Antibody recognition of a DUF600 family protein

The target was a DUF600 family protein from Gammaproteobacteria.

Target sequence: MSFDEIYLSIAGNMLENIQSKDWITSHIDVEYYGEDALEMGGGFTTKDNLFTSFKFRKFDRRIINDFHRLHQMTIENNFSKWNRAKFTLEPTGKFNMEFEWDQALFDEVERLNNE

Starting antibody Fv, numbered sequentially along each chain: VH: EVQLVQSGAEVKKPGASVKVSCKASGYTSKNAYIYWVRQAPGQGLEWIGEIDPEDGETNFNEKFKSRATLTVDTSTSTAYLELSSLRSEDTAVYYCARDNNYTYWGQGTLVTVSS VL: DIQMTQSPSSLSASVGDRVTITCKASQNINDYLAWFQQKPGKAPKGLIRSATDLQSGVPSRFSGSGSGTDFTLTISSLQPEDFATYYCQQDYSDPLTFGQGTKVEIK

In silico complex, binder last:
Amino acid sequence: MSFDEIYLSIAGNMLENIQSKDWITSHIDVEYYGEDALEMGGGFTTKDNLFTSFKFRKFDRRIINDFHRLHQMTIENNFSKWNRAKFTLEPTGKFNMEFEWDQALFDEVERLNNE
Amino acid sequence: EVQLVQSGAEVKKPGASVKVSCKASGYTSKNAYIYWVRQAPGQGLEWIGEIDPEDGETNFNEKFKSRATLTVDTSTSTAYLELSSLRSEDTAVYYCARDNNYTYWGQGTLVTVSS
Amino acid sequence: DIQMTQSPSSLSASVGDRVTITCKASQNINDYLAWFQQKPGKAPKGLIRSATDLQSGVPSRFSGSGSGTDFTLTISSLQPEDFATYYCQQDYSDPLTFGQGTKVEIK
Repeated sequence: MSFDEIYLSIAGNMLENIQSKDWITSHIDVEYYGEDALEMGGGFTTKDNLFTSFKFRKFDRRIINDFHRLHQMTIENNFSKWNRAKFTLEPTGKFNMEFEWDQALFDEVERLNNE
Repeated sequence: EVQLVQSGAEVKKPGASVKVSCKASGYTSKNAYIYWVRQAPGQGLEWIGEIDPEDGETNFNEKFKSRATLTVDTSTSTAYLELSSLRSEDTAVYYCARDNNYTYWGQGTLVTVSS
Repeated sequence: DIQMTQSPSSLSASVGDRVTITCKASQNINDYLAWFQQKPGKAPKGLIRSATDLQSGVPSRFSGSGSGTDFTLTISSLQPEDFATYYCQQDYSDPLTFGQGTKVEIK
């Protein structure tokens, strides 16, 4: 599976979960905690500037595997490590993926798992 | 890593109710659903339902919908399954599970329904 | 409801044997199939997700294949710790359903 195939899979899942004809932007925010866990947030914004959160329960369940596979592929291709991602999608089909390393997030997860 | 600890075994009479608890420790994603599954003696696994811990929305196997209640107490990281109007065929081990890309299971709670 | 049918219901095998377990869905479930291992008195343990994706920490002797309605779990060289009951599970549509299980016993 290529990066483009993963991105198209994510985008397709998002499009199936936008029920408004007036949307102007959408995104998924990911926090990656390791092979066993990730957290997703996000939604879409309409022309009236109202934001509607995604209900990830309604997504095709592959969305979780898509982000885990993406994380593994970034390791395999020697990308800088990351524990946050933002996938942005527009009605035209234009998308963007951004990665970030958040040390505070890493430290907090380590602390909670060692309580 | 996520650990799920369930309440102890229960013995109930037909017509009674049971409430099984499932406490999570370690980091858990708020996107991870909490599933409940049971296994009657010598039989396979049967899905009861699931709850979204973020907003409490539930989805049930129709077989259990009239008798089962799922709740979550986010302040204690504890999920609950309550099953009412118990019958002898409800004798089973009841499991909670969380799907963080890697499904974590509780140790199981034996519920015995006998006269 | 989507019915999941495993074959065989049980099998006897020796350490080192290649073991193949099949799972058939009553309708197309794409690749939305998981495999679980369960030992007596223990909770199930995830082996494979999305028909082919090996879970973290699962030995490489385990593999999954198939899509649509016909799926296979393969253990390339059976080890003593692999004697257990194996379940497939679909998560394509509600209610989530499991196969009836396949018990792998020592010969």

All structures and outcomes described here were computed, and none was measured in an experiment.

In the first trial, heavy S29→K + heavy N101→D + light Y32→S + light L96→I reduced predicted binding. Originally, heavy S29 hydrogen-bonded to the backbone of target L38, heavy N101 hydrogen-bonded to target H68, and light Y32 and L96 rested against target R62 and R61, respectively. The variant could not be placed reliably, so no single mutation could be blamed. The starting design remained the running best.

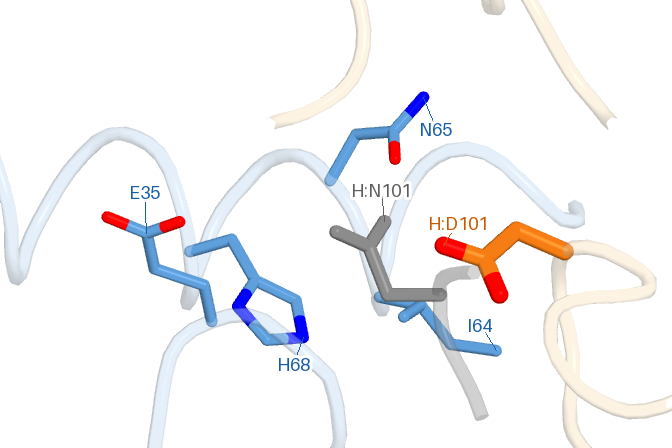
Heavy N101→D, laid onto the earlier pose near target E35, I64, N65 and H68, with the old side chain gray, the new one orange and target residues blue. Only one of the repeated predictions is pictured each time, with dashes for its possible hydrogen bonds; only those that persist from model to model count as bonds in the text.

Heavy Y33→N + heavy E57→N + light Y32→F + light L96→I scored below the running best. Heavy Y33 in CDR-H1 had lain against target R57, and heavy E57 in CDR-H2 had formed a salt bridge with target K55. Giving up a ring and a charge may have outweighed the conservative light-chain changes, but the variant's position on the target was uncertain, and it was dropped.

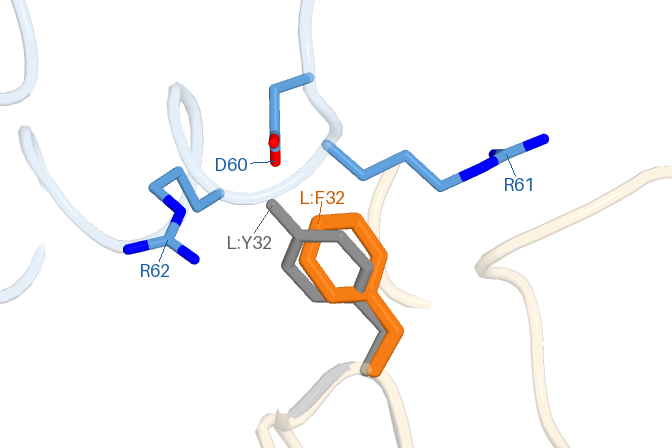
Light Y32→F, laid onto the earlier pose beside target D60, R61 and R62.

With heavy Y33→F + light Y32→N, computed binding went up. Phenylalanine gave up the tyrosine's hydrogen bond to the backbone of target R57 but still packed against that residue, suggesting that the ring mattered more than the hydroxyl. In CDR-L1, light N32 exchanged packing on target R62 for a hydrogen bond to target D60. Both mutations entered the running best, their contributions unseparated.

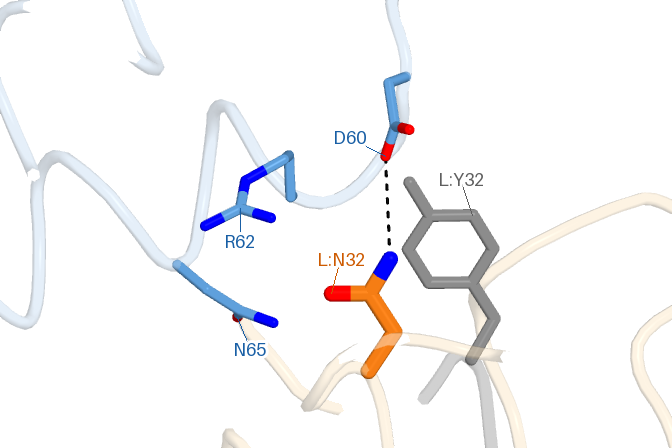
Light Y32→N beside target D60, R62 and N65.

The next trial, heavy F33→H + heavy D55→S + heavy N101→E + light S56→E, greatly reduced predicted binding. It removed the phenyl ring on target R57 and the salt bridge from heavy D55 to target K55. It also put an acid at light 56, where serine had hydrogen-bonded to target E35, inviting repulsion. No dependable pose emerged to distinguish these possible causes, and nothing was retained.

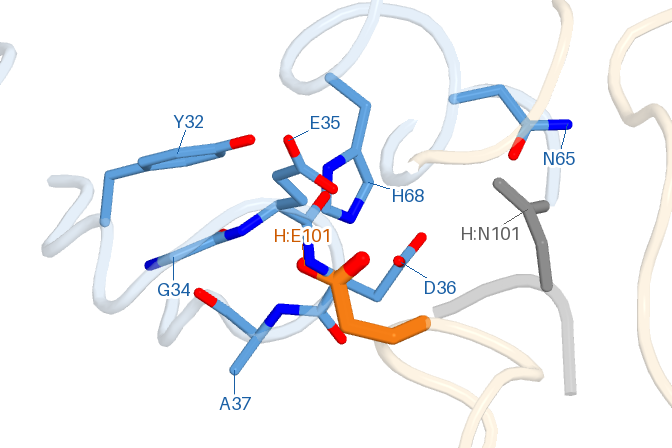
Heavy N101→E, laid onto the earlier pose near target E35, D36, N65 and H68.

The variant heavy N31→L + heavy E57→W was predicted to bind more weakly and was set aside. Heavy L31 packed against target E39 and M40 but lacked the asparagine's hydrogen bond to the M40 backbone. Heavy W57 lay against target R57, whereas glutamate had formed salt bridges with both target K55 and R57. The nonpolar contacts apparently did not repay the polar ones lost.

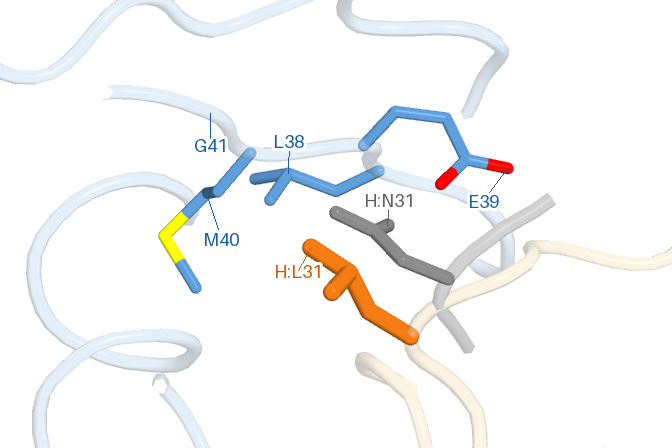
Heavy N31→L beside target L38, E39 and M40.

Light R49→Y alone sent computed binding sharply down. This framework arginine, just before CDR-L2, had formed a salt bridge with target D36 and packed against target H68. A rigid, neutral ring may have fitted poorly where the flexible cation had lain, although the variant gave no trustworthy pose in which to check. Arginine stayed.

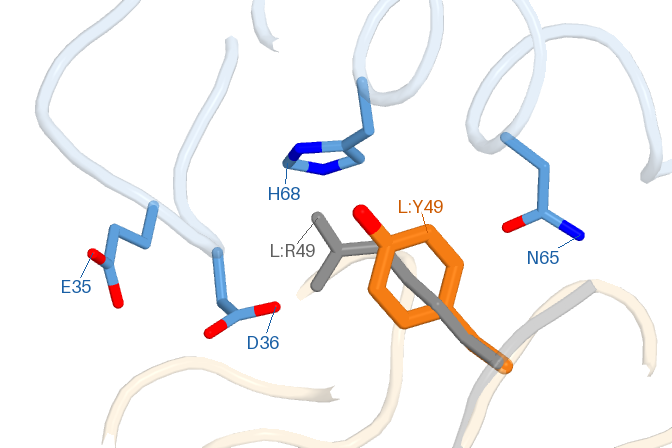
Light R49→Y, laid onto the earlier pose near target E35, D36, N65 and H68.

Predicted binding was improved by heavy S29→A + light N30→R, and both were carried forward. Heavy A29 lost the serine's hydrogen bond to the backbone of target L38 but packed against target Y33 as well as E39. Light N30 had only grazed target R62, whereas arginine reached target D60 and formed a salt bridge. That pairing plausibly helped, despite bringing a positive charge close to target R62.

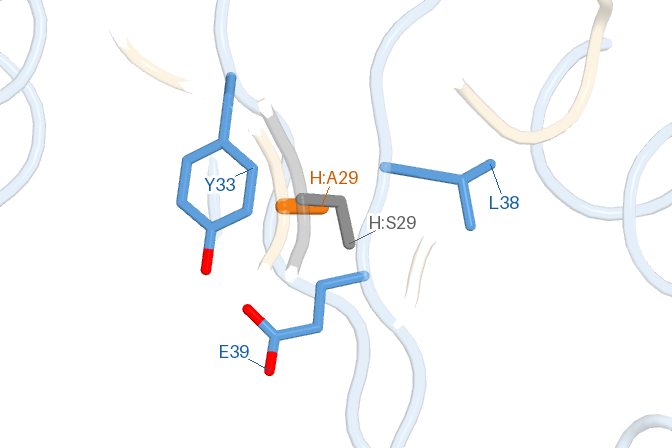
Heavy S29→A beside target Y33, L38 and E39.

Light R49→Q + light S56→E scored below the running best and was discarded. Light 49 made only marginal contact with target N65 before and after. The clearer change was in CDR-L2, where light S56 had hydrogen-bonded to target E35 and, through its backbone, to target D36. Glutamate kept neither bond, as might be expected of an acid facing two acids. Heavy N101 also lost its hydrogen bond to target H68.

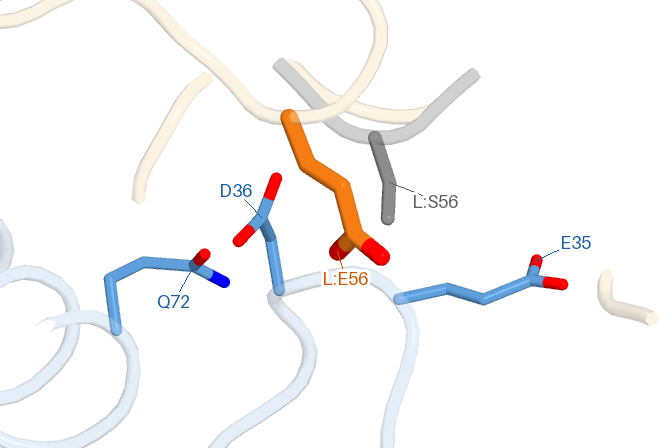
Light S56→E near target E35, D36 and Q72.

Computed binding went up with heavy N31→M + heavy D52→F + heavy D99→Q + heavy Y102→R, and the pose shifted. Heavy M31 traded a hydrogen bond to the backbone of target M40 for packing against target E39, M40 and F56, with its own backbone bonding to E39. Heavy F52 replaced an aspartate that had no steady contact, and lay against target F56 and R57.

In CDR-H3, heavy Q99 hydrogen-bonded to target R61, where aspartate had packed on target A37. Heavy R102 formed salt bridges with target E35 and D36, where tyrosine had merely brushed target R61. Heavy E57 lost its bridge to target K55, while heavy D55 gained one to target R57. Nonpolar groups now met a hydrophobic patch and a cation met an acidic loop, which could explain the gain. All four mutations were kept, with none individually credited.

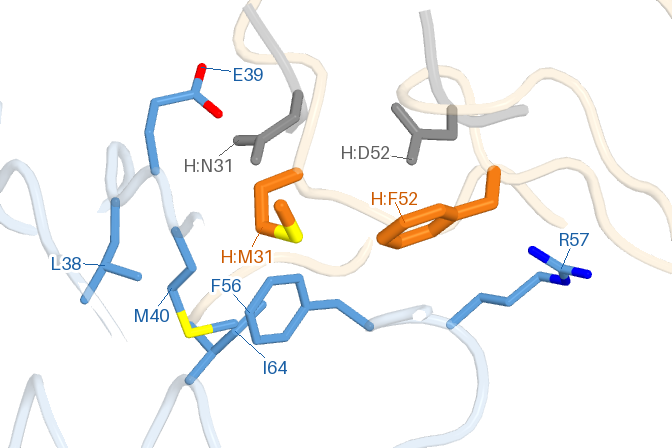
Heavy N31→M + heavy D52→F among target E39, M40, F56, R57 and I64.

Light S50→Y + light D53→H left predicted binding essentially unchanged. Both original CDR-L2 residues had hydrogen-bonded to target N65, and light D53 had also paired with target R69. Tyrosine instead packed against target R62 and N65 and bonded to the R62 backbone, while histidine rested on target R69. New packing seemed to balance lost polar contacts along this helix, and the running best stood.

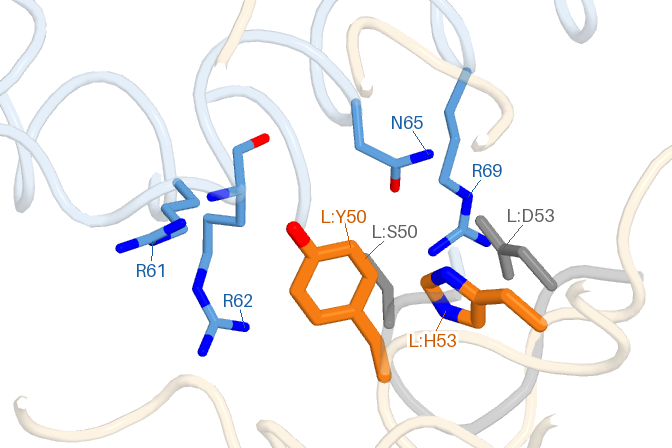
Light S50→Y + light D53→H along target R61, R62, N65 and R69.

Heavy Y27→P + light R49→T scored level with the running best and was not adopted. Heavy Y27 in CDR-H1 had packed against target Y33 and A37 and hydrogen-bonded to target E39, whereas proline made only glancing contacts. Threonine at light 49 loosened the packing on target N65. The contacts did not explain why these losses cost so little, but neither original residue appeared essential in this pose.

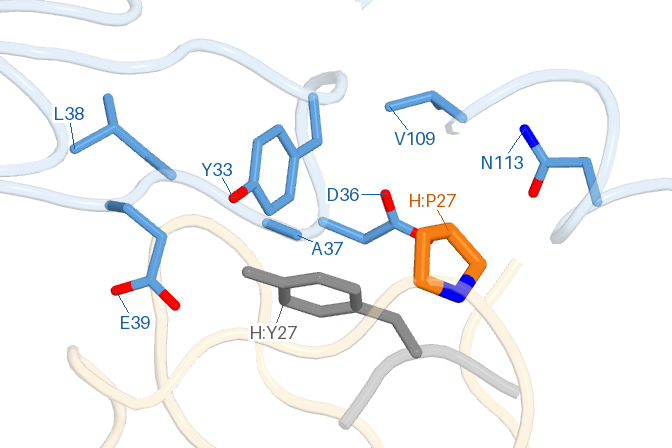
Heavy Y27→P near target Y33, D36, A37, E39 and N113.

The variant heavy E50→D + heavy D55→Y was predicted to bind far more weakly and was dropped. In CDR-H2, the shorter acid at heavy 50 kept the salt bridge to target R61 and added one to target R57. Heavy Y55, however, lost the aspartate's packing and salt bridge with target R57 and only skimmed target F54, K55 and F56. That loss was the likelier cause, although light D94 also gained a bridge to target R57 and neither mutation was tested alone.

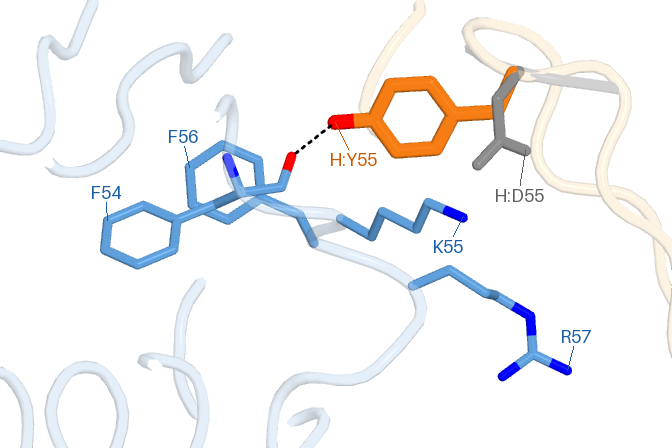
Heavy D55→Y near target F54, K55, F56 and R57.

Heavy F33→Q greatly reduced predicted binding. The phenyl ring had packed against both target R57 and R61, while glutamine scarcely reached R61. Neighboring contacts also disappeared, including those of heavy Y27 and A29 with target E39 and of heavy F52 with target F56. Aromatic faces pair well with arginine side chains, and this one probably steadied the surrounding loops too. That reading fitted the earlier asparagine and histidine variants, and phenylalanine stayed.

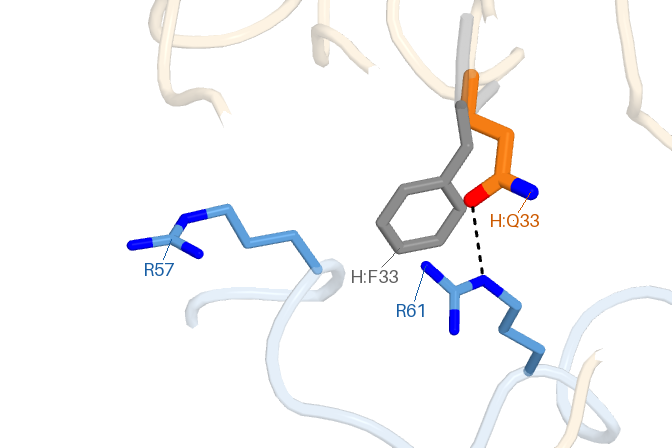
Heavy F33→Q beside target R57 and R61.

With heavy N101→E, computed binding went down steeply. This CDR-H3 asparagine had hydrogen-bonded to the backbone of target E35 and packed against target H68. In a different pose, glutamate packed against target D36, L38, I64 and H68 and hydrogen-bonded to H68 and the backbones of target A37 and L38. These extra contacts may have come at the cost of enclosing a negative charge beside the acidic loop, consistent with both earlier variants carrying an acid here. Asparagine was retained.

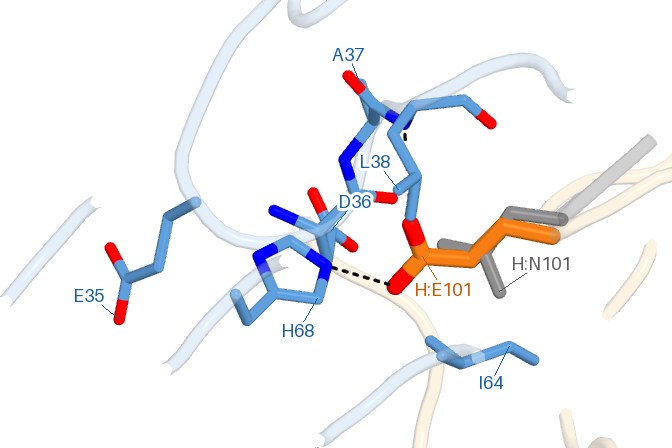
Heavy N101→E among target E35, D36, A37, L38, I64 and H68, with the old binder laid onto the new pose.

Light Q55→N improved predicted binding and was kept. Neither side chain at this CDR-L2 position made steady contact with the target. Instead, heavy N100 gained a hydrogen bond to the backbone of target A37, and heavy N101 exchanged packing on target H68 for packing on target I64 and a hydrogen bond to target N65. The shorter side chain may have let CDR-H3 settle differently, an indirect effect that the contacts could only suggest.

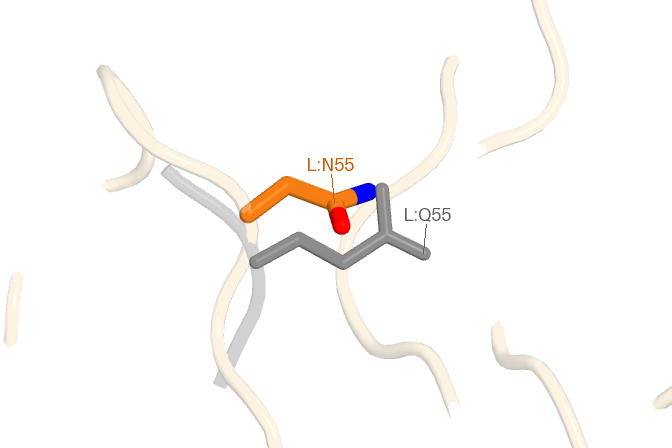
Light Q55→N, with no target residue close enough to be drawn.

This design was the best overall and was predicted to bind far more tightly than the start, with a confidently modelled interface. It carried heavy S29→A + N31→M + Y33→F + D52→F + D99→Q + Y102→R and light N30→R + Y32→N + Q55→N.

Final sequence: VH: EVQLVQSGAEVKKPGASVKVSCKASGYTAKMAFIYWVRQAPGQGLEWIGEIFPEDGETNFNEKFKSRATLTVDTSTSTAYLELSSLRSEDTAVYYCARQNNRTYWGQGTLVTVSS VL: DIQMTQSPSSLSASVGDRVTITCKASQNIRDNLAWFQQKPGKAPKGLIRSATDLNSGVPSRFSGSGSGTDFTLTISSLQPEDFATYYCQQDYSDPLTFGQGTKVEIK

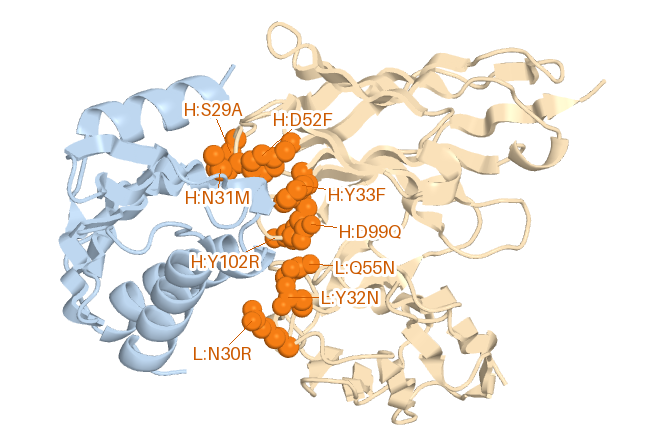
The whole final complex, with the target pale blue, the binder pale orange and side chains that differ from the start as orange spheres.

The predictions favored meeting target R57 and R61 with both rings and acids: phenylalanine at heavy 33, the best-supported requirement, alongside heavy F52, heavy E50, heavy D55 and light D94. Heavy M31 and F52 supplied nonpolar packing around target M40 and F56, with a small alanine at heavy 29 against target E39. The acidic loop at target E35 and D36 was best met by arginine at heavy 102 and neutral hydrogen-bonding residues at heavy 100, heavy 101 and light 56, aided indirectly by asparagine at light 55. Target D60 paired with light R30 and N32. Many of these preferences rested on mutations made together.

Heavy 27 and light 50 and 53 appeared more tolerant. The predictions disfavored a polar replacement for the ring at heavy 33, an acid at heavy 101 and tyrosine at light 49. On evidence from combined mutations only, they also argued against glutamate at light 56 and against removing the acids at heavy 55 and 57.